Reading a nanobody's interface with an HPr protein, swap by swap

The surface this nanobody covers is mostly helical and rich in charge. Glutamates and aspartates run along one helix and into the loops at either end, with alanines and an arginine among them, while a neighbouring stretch supplies more basic residues and a phenylalanine. It belongs to an HPr family phosphocarrier protein.

The target sequence: MTVTATLNICNTRGLHARASAKFVKLASSFESEIHVTRDGVTVDARSIMGLLMLGAGIGCSIDVSAEGPDAEEAMEALTDLVARKFDEDQ

The starting nanobody: ELQLVESGGGLVQAGGSLTVSCAASGFTVSSLFMHWSRQAPGKERELVATIARKGRMHYADTVKGRFTISRDNAKNTLYLQMNSLKPEDTAMYYCARPDTISWAEIYWGQGTQVTVSG

In silico complex, binder last:
Amino acid sequence: MTVTATLNICNTRGLHARASAKFVKLASSFESEIHVTRDGVTVDARSIMGLLMLGAGIGCSIDVSAEGPDAEEAMEALTDLVARKFDEDQ
Amino acid sequence: ELQLVESGGGLVQAGGSLTVSCAASGFTVSSLFMHWSRQAPGKERELVATIARKGRMHYADTVKGRFTISRDNAKNTLYLQMNSLKPEDTAMYYCARPDTISWAEIYWGQGTQVTVSG
């Protein structure tokens, strides 16, 4: 099963090292294949260097795809993480 | 009207147990991804536990094996059972749901205070 969504980066520092590490840790807890696309560049959600290279700052959109048996649950969790601003105060 | 009302917090001694509740109205707790988060004074908010629409649960490493998230659809209530409590668990505990209709906002309750004395 494939689930896709566009997530809007809303924490001040964007997809910086600490935020990317949290994204990677969460994405890795699911069986599904997860990819993140920005500006035509697609990276594996399990690659911290890949996520950092996207350069997604506040106000940017990222397109996330999940394919596998737990794809819907993976997307719900990742959407929530981004909406929580990666648990940063701002 | 959408509401999330936490209750059941209090003072408990280290090693003790406590269950906090989140009564929901305006939606069904089993229809959405929901979570418990906590925030201690001077610290960033920490995710504690999540429950997906289909029931898959996840826990922060700091509480795994000690805390249990659950829901009761008849009472439309989300629960967090906390065992083997430590002073480090002292925090305001919030239940929350995402806004899946609008842009990625979170609806938070007002919180319930849990204080663990050593």
């Amino acid at each position: 099963m494939t689930v896709t969504a566009t997530l809007n980066i809303c924490n001040t520092r964007g997809l910086h090292a600490r935020a990317s590490a949290k994204f990677v840790k969460l994405a890795s807890s699911f069986e599904s294949e997860i990819h993140v696309t920005r500006d035509g560049v697609t990276v594996d959600a399990r690659s911290i260097m890949g996520l950092l290279m996207l350069g997604a700052g506040i106000g940017c959109s990222i397109d996330v795809s999940a394919e596998g048996p737990d794809a819907e649950e993976a997307m719900e969790a990742l959407t929530d993480l981004v909406a929580r601003k990666f648990d940063e105060d701002q | 009207e959408l509401q999330l009302v936490e209750s059941g917090g209090g003072l408990v001694q280290a090693g003790g147990s406590l269950t906090v509740s989140c009564a929901a109205s305006g939606f069904t707790v089993s229809s959405l991804f929901m979570h418990w988060s906590r925030q201690a004074p001077g610290k960033e908010r920490e995710l504690v536990a999540t429950i997906a629409r289909k029931g898959r649960m996840h826990y922060a490493d700091t509480v795994k094996g000690r805390f249990t998230i659950s829901r009761d659809n008849a009472k439309n209530t989300l629960y967090l059972q906390m065992n083997s409590l430590k002073p480090e668990d002292t925090a305001m505990y919030y239940c929350a749901r995402p806004d899946t209709i609008s842009w990625a906002e979170i609806y938070w309750g007002q919180g319930t205070q849990v204080t663990v004395s050593g």

Every structure and every change in binding described here is computed, not measured. Each step makes one or two swaps in the parent sequence, meaning the best design so far. Residues are numbered sequentially along each chain, not by an antibody scheme, and CDR1, CDR2 and CDR3 are the nanobody's variable loops.

Step 1 is F33D, in CDR1, and it comes out far behind in the prediction. The phenylalanine rests against target E76, A77 and D80, whereas the variant cannot be placed reliably. Aspartate removes a broad nonpolar surface and would bring a negative charge close to two acids, and both probably hurt.

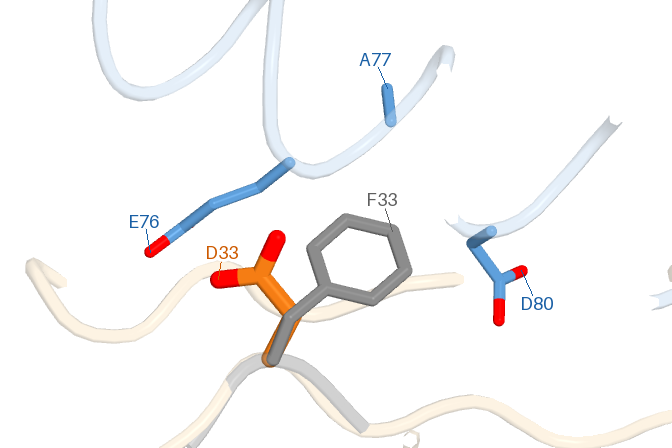
F33D, laid onto the parent's pose near target E76, A77 and D80, with the old side chain gray, the new one orange and target residues blue. In every panel, a dashed line is a polar contact in that particular model; a bond that most other predictions lack is treated as absent in the text.

Step 2, H58F+W103N, is predicted to be severely damaging. In the parent, H58 of CDR2 lies against target F30, and W103 of CDR3 has no consistent partner. The variant has no dependable binding position, so the contacts cannot say which swap is responsible.

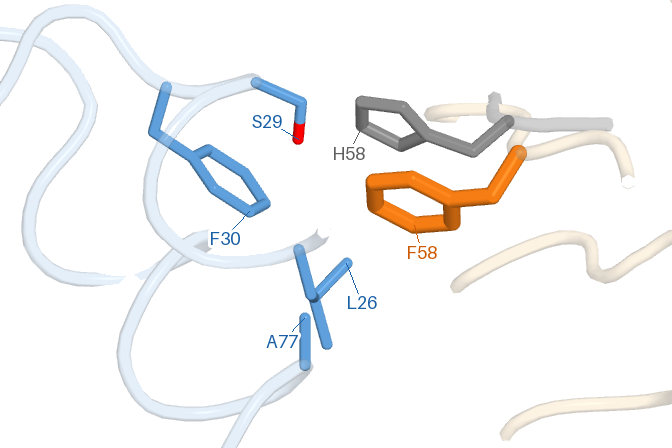
H58F beside target L26, S29, F30 and A77.

Step 3 pairs two CDR2 swaps, R53K+H58W, and gives a much poorer predicted binder. The nanobody's R53 forms salt bridges with target E72 and E76 while its H58 touches target F30, but after the swaps the whole arrangement is uncertain. Lysine may bridge two acids less well than arginine's wide, flat tip, or tryptophan may be too bulky.

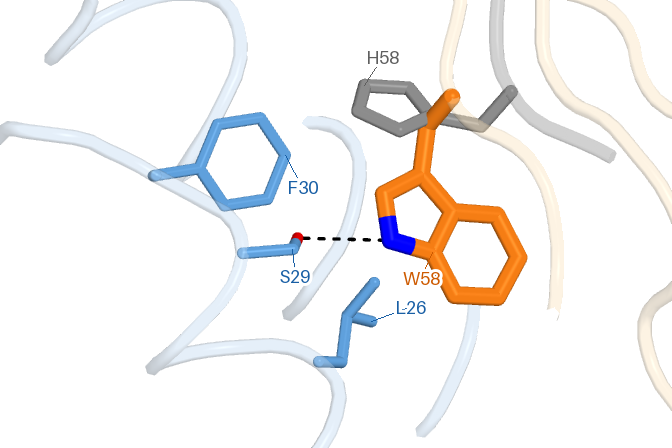
H58W beside target L26, S29 and F30.

With A52T, step 4 comes out behind in the prediction. This CDR2 alanine only grazes target E73 and E76, and the threonine variant finds no convincing fit. There may be too little room for a branched side chain.

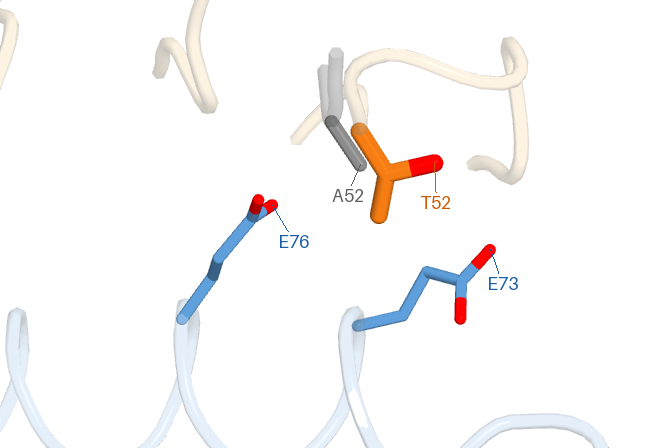
A52T near target E73 and E76.

Step 5, P98L in CDR3, is predicted to be beneficial. Proline makes no lasting contact, whereas leucine reaches target T79 and D80, plausibly covering their carbon atoms with its nonpolar end. Elsewhere, the nanobody's A52 and K54 settle against target E73, its H58 gains a hydrogen bond to target S29, and its H35 loses contact with target R84. The gain may therefore involve a wider adjustment. P98L joins the parent sequence.

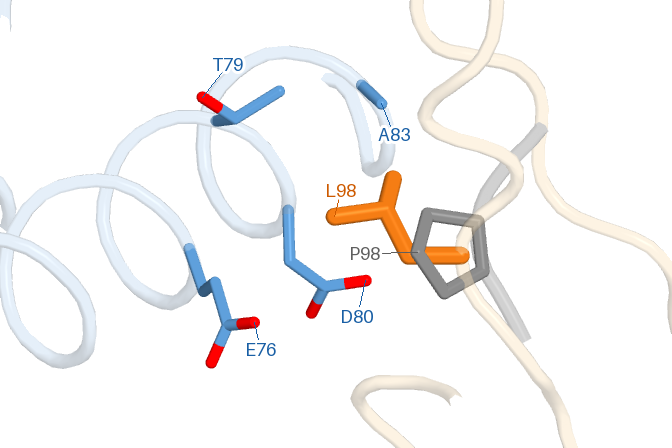
P98L with target E76, T79, D80 and A83.

In step 6, L32S in CDR1 comes out ahead in the prediction and is carried forward. Neither side chain consistently touches the target, and the contacts just gained by the nanobody's K54 and H58 disappear. The contacts do not explain this improvement.

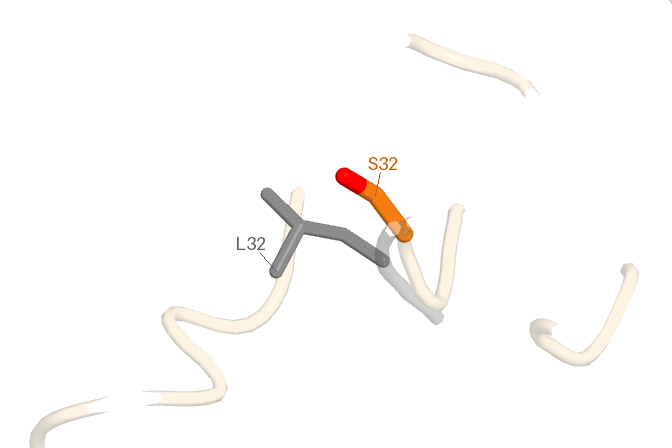
L32S, with no target residue close enough to be drawn.

Step 7, L98Y+W103I, is predicted to be strongly deleterious. In this parent, CDR3 uses L98 to cover target T79 and D80, and its W103 now leans on target M75, E76 and T79. No reliable complex emerges with both replaced. Tyrosine could be too large for the leucine's place, although losing the tryptophan's surface could also contribute.

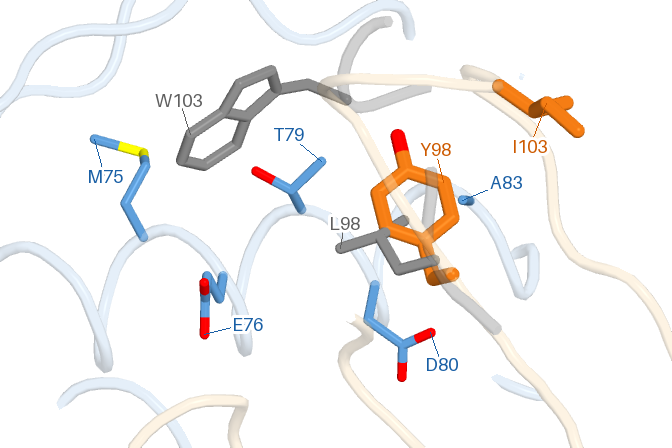
L98Y+W103I with target M75, E76, T79, D80 and A83.

Step 8 makes the CDR3 swap I106T, and the result is far inferior by the score. Isoleucine sits against target A83 and R84, while threonine gives up those contacts and hydrogen bonds to target D80. A bond that must compete with water seems a poor exchange for that nonpolar contact.

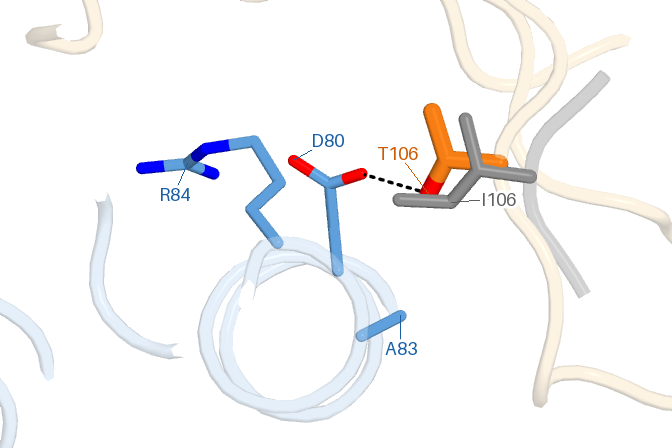
I106T beside target D80, A83 and R84.

L98S, step 9, falls far behind in the prediction. Serine still touches target D80 and adds a hydrogen bond to it, but loses the leucine's contact with target T79, which the nanobody's T100 picks up. Again, a small polar side chain appears unable to replace a larger hydrophobic one.

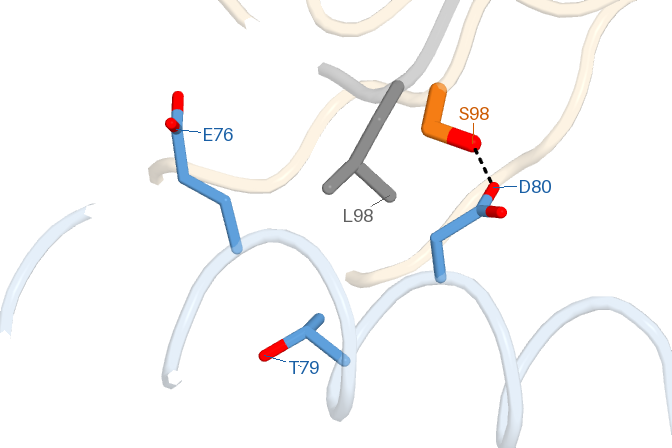
L98S with target E76, T79 and D80.

Step 10, R56N in CDR2, yields a poorer predicted binder. Arginine forms salt bridges with target D70 and E73, lies along F30 and E73, and hydrogen bonds to the backbone of S29. Asparagine keeps only a contact with E73, presumably because it lacks both the reach and the charge for the rest.

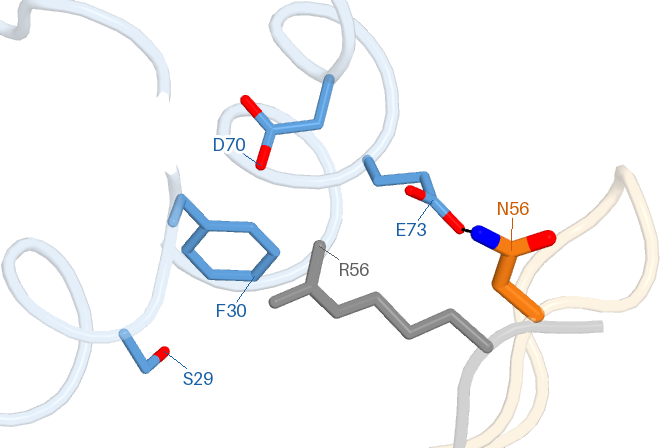
R56N among target S29, F30, D70 and E73.

Step 11 is H58L, which is predicted to be advantageous and enters the parent sequence. By now the histidine only brushes target S29, whereas leucine rests against target F30. A flexible hydrocarbon side chain is a plausible match for that nonpolar ring.

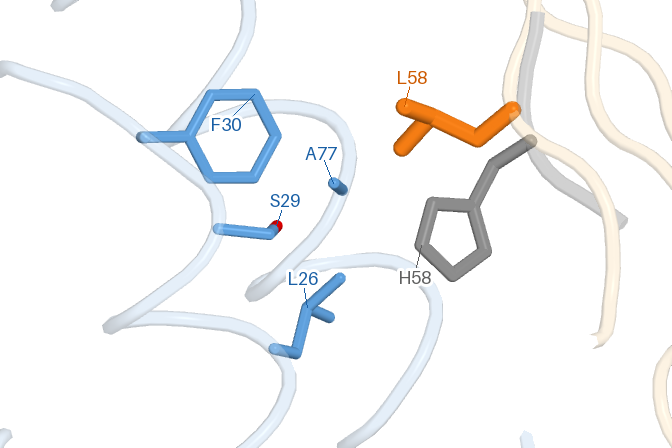
H58L beside target L26, S29, F30 and A77.

In step 12, R56Y+L98V comes out behind in the prediction. Tyrosine keeps the arginine's contacts with target F30 and E73 but loses the salt bridge to D70. Valine, shorter than leucine, leaves target T79 and scarcely reaches D80. The nanobody's W103 gains a contact with target D80, while its F33 and R53 no longer press against target A77 and E76, respectively. Either swap could account for the decline.

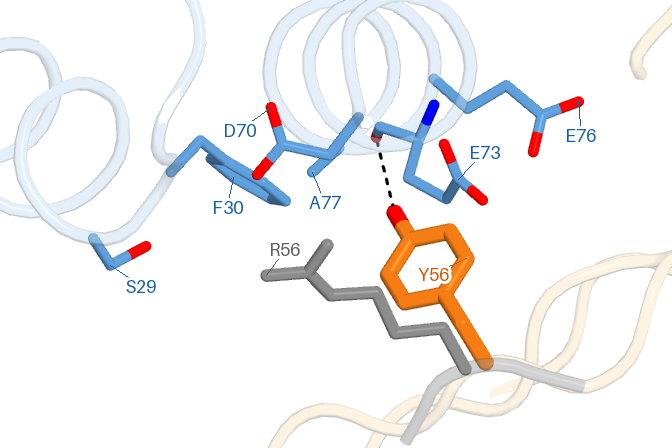
R56Y among target S29, F30, D70, E73, E76 and A77.

Step 13, K54R in CDR2, is predicted to be neutral, and the parent keeps its lysine. Both side chains form a salt bridge with target E72, suggesting that either positive group serves.

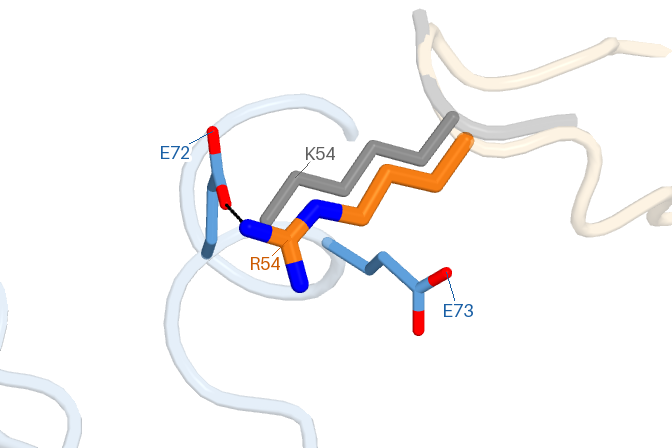
K54R near target E72 and E73.

H35Q+A104H, step 14, makes a far poorer predicted binder. H35 in CDR1 hydrogen bonds to target D80 and touches R84, while A104 in CDR3 is just within reach of target A83. The variant's placement is uncertain. Glutamine may fail to reproduce the ring's geometry, or the new histidine may crowd its surroundings.

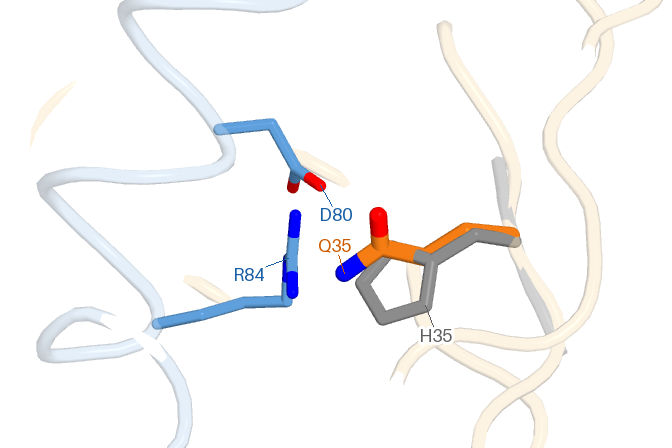
H35Q, laid onto the parent's pose near target D80 and R84.

Step 15, I106E, is predicted to be highly damaging. The parent's isoleucine meets target A83 and R84, but the variant has no trustworthy docking position. Although glutamate could in principle pair with R84, it would also lie near target D80. Together with I106T, this suggests that the position needs a nonpolar side chain.

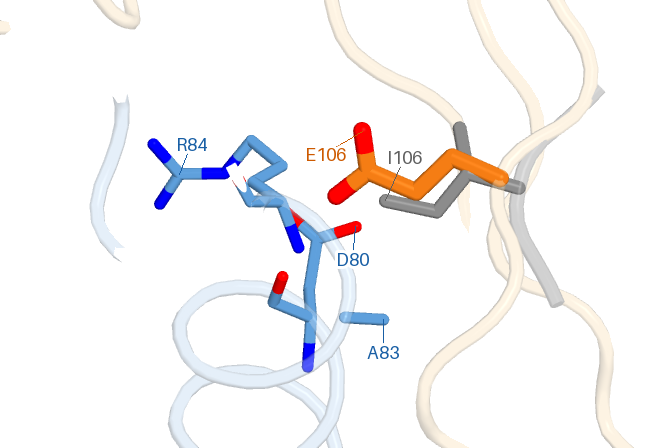
I106E, laid onto the parent's pose near target D80, A83 and R84.

In step 16, T100S comes out about level in the prediction and is not kept. This CDR3 position has no persistent target contact before or after, so losing a methyl group probably matters little.

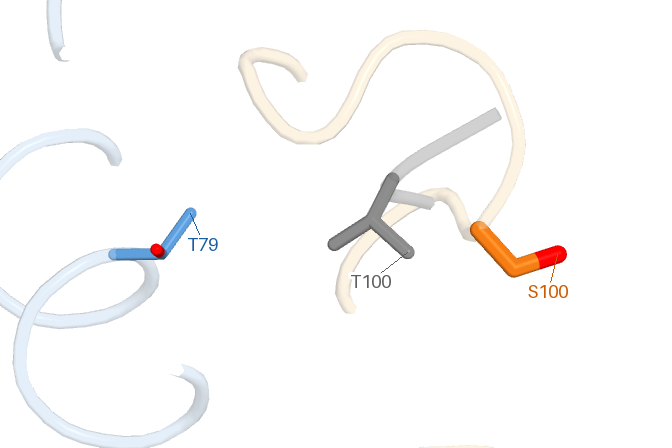
T100S near target T79.

Step 17, L58Y+W103F, is predicted to be tolerated, with no clear gain, and the parent stands. Tyrosine touches target F30 as leucine does, and neither residue at nanobody position 103 holds a contact. The nanobody's H35 and R56 stop resting on target R84 and E73, respectively. An aromatic ring can apparently fit at position 58, so bulk alone is a doubtful explanation for step 2.

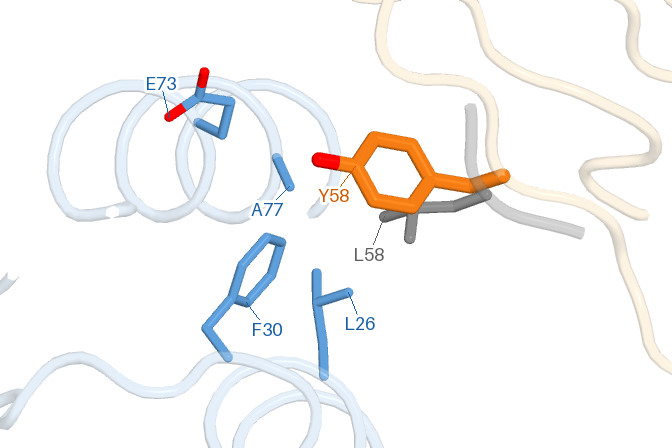
L58Y beside target L26, F30, E73 and A77.

With K54Y, step 18 is far inferior by the score. The salt bridge to target E72 becomes a hydrogen bond. Since arginine is tolerated here, positive charge looks like the property that matters.

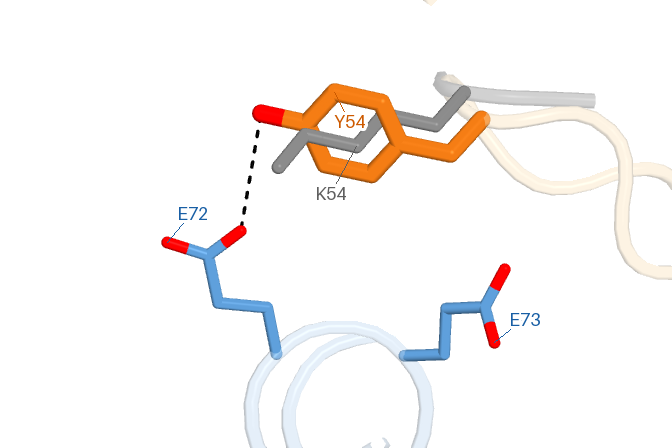
K54Y near target E72 and E73.

Step 19, M57I+W103N, gives a better predicted binder, and both swaps are kept. Neither position 57 in CDR2 nor position 103 in CDR3 engages the target steadily before or after, so the contacts offer no explanation and neither swap can take the credit alone. W103N also appears in step 2, where a different partner swap and parent give the opposite outcome.

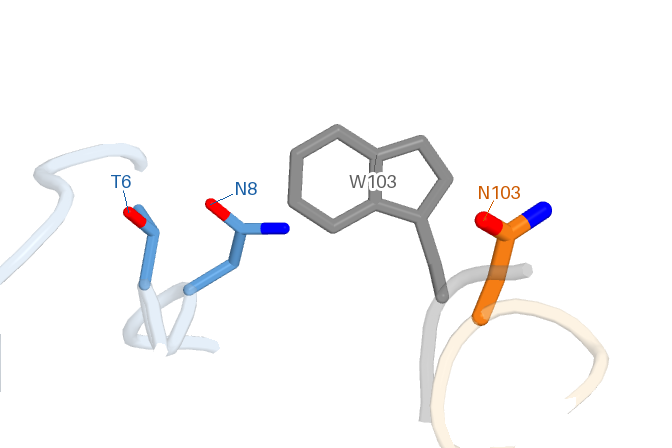
W103N with target T6 and N8.

The best design overall carries L32S+M57I+H58L+P98L+W103N. It comes out far ahead of the start in the prediction, and its interface is modelled with confidence.

The final sequence: ELQLVESGGGLVQAGGSLTVSCAASGFTVSSSFMHWSRQAPGKERELVATIARKGRILYADTVKGRFTISRDNAKNTLYLQMNSLKPEDTAMYYCARLDTISNAEIYWGQGTQVTVSG

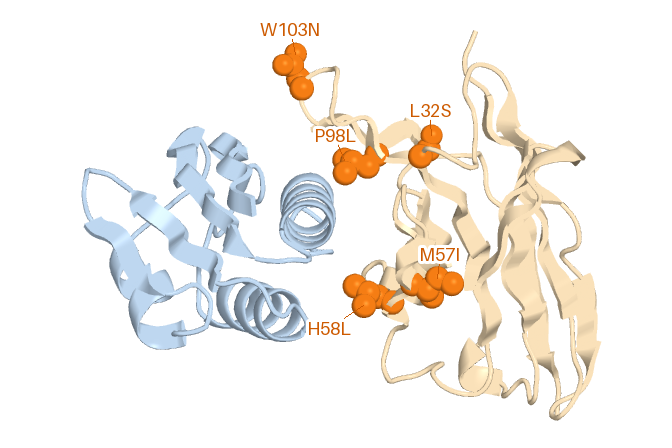
The final complex, with the target pale blue, the nanobody pale orange and side chains that differ from the start as orange spheres.

Against this target, the predictions favor positive charge in CDR2 facing the acidic patch. In the final model, the nanobody's R53, K54 and R56 pair with target E76, E72 and D70, respectively. Lysine or arginine serves at 54, while arginine is the best supported choice at 56. The framework adds salt bridges from E44 to target R18 and from D61 to target K25, and the nanobody's H35, R45, L47 and W108 gather around target R84. The framework contacts are untested by any swap.

Along the helix, the predictions favor substantial hydrophobic side chains: F33 over target E76, A77 and D80, L98 over target T79 and D80, and I106 over target A83 and R84. Leucine is also favored over histidine at nanobody position 58, though its contact with target F30 is not a steady feature of the final model. The changes to avoid are acids at 33 or 106, small polar residues at 98 or 106, and loss of positive charge at 54 or 56. At 54, 98 and 106, trading a salt bridge or nonpolar contact for a hydrogen bond leaves predicted binding much weaker.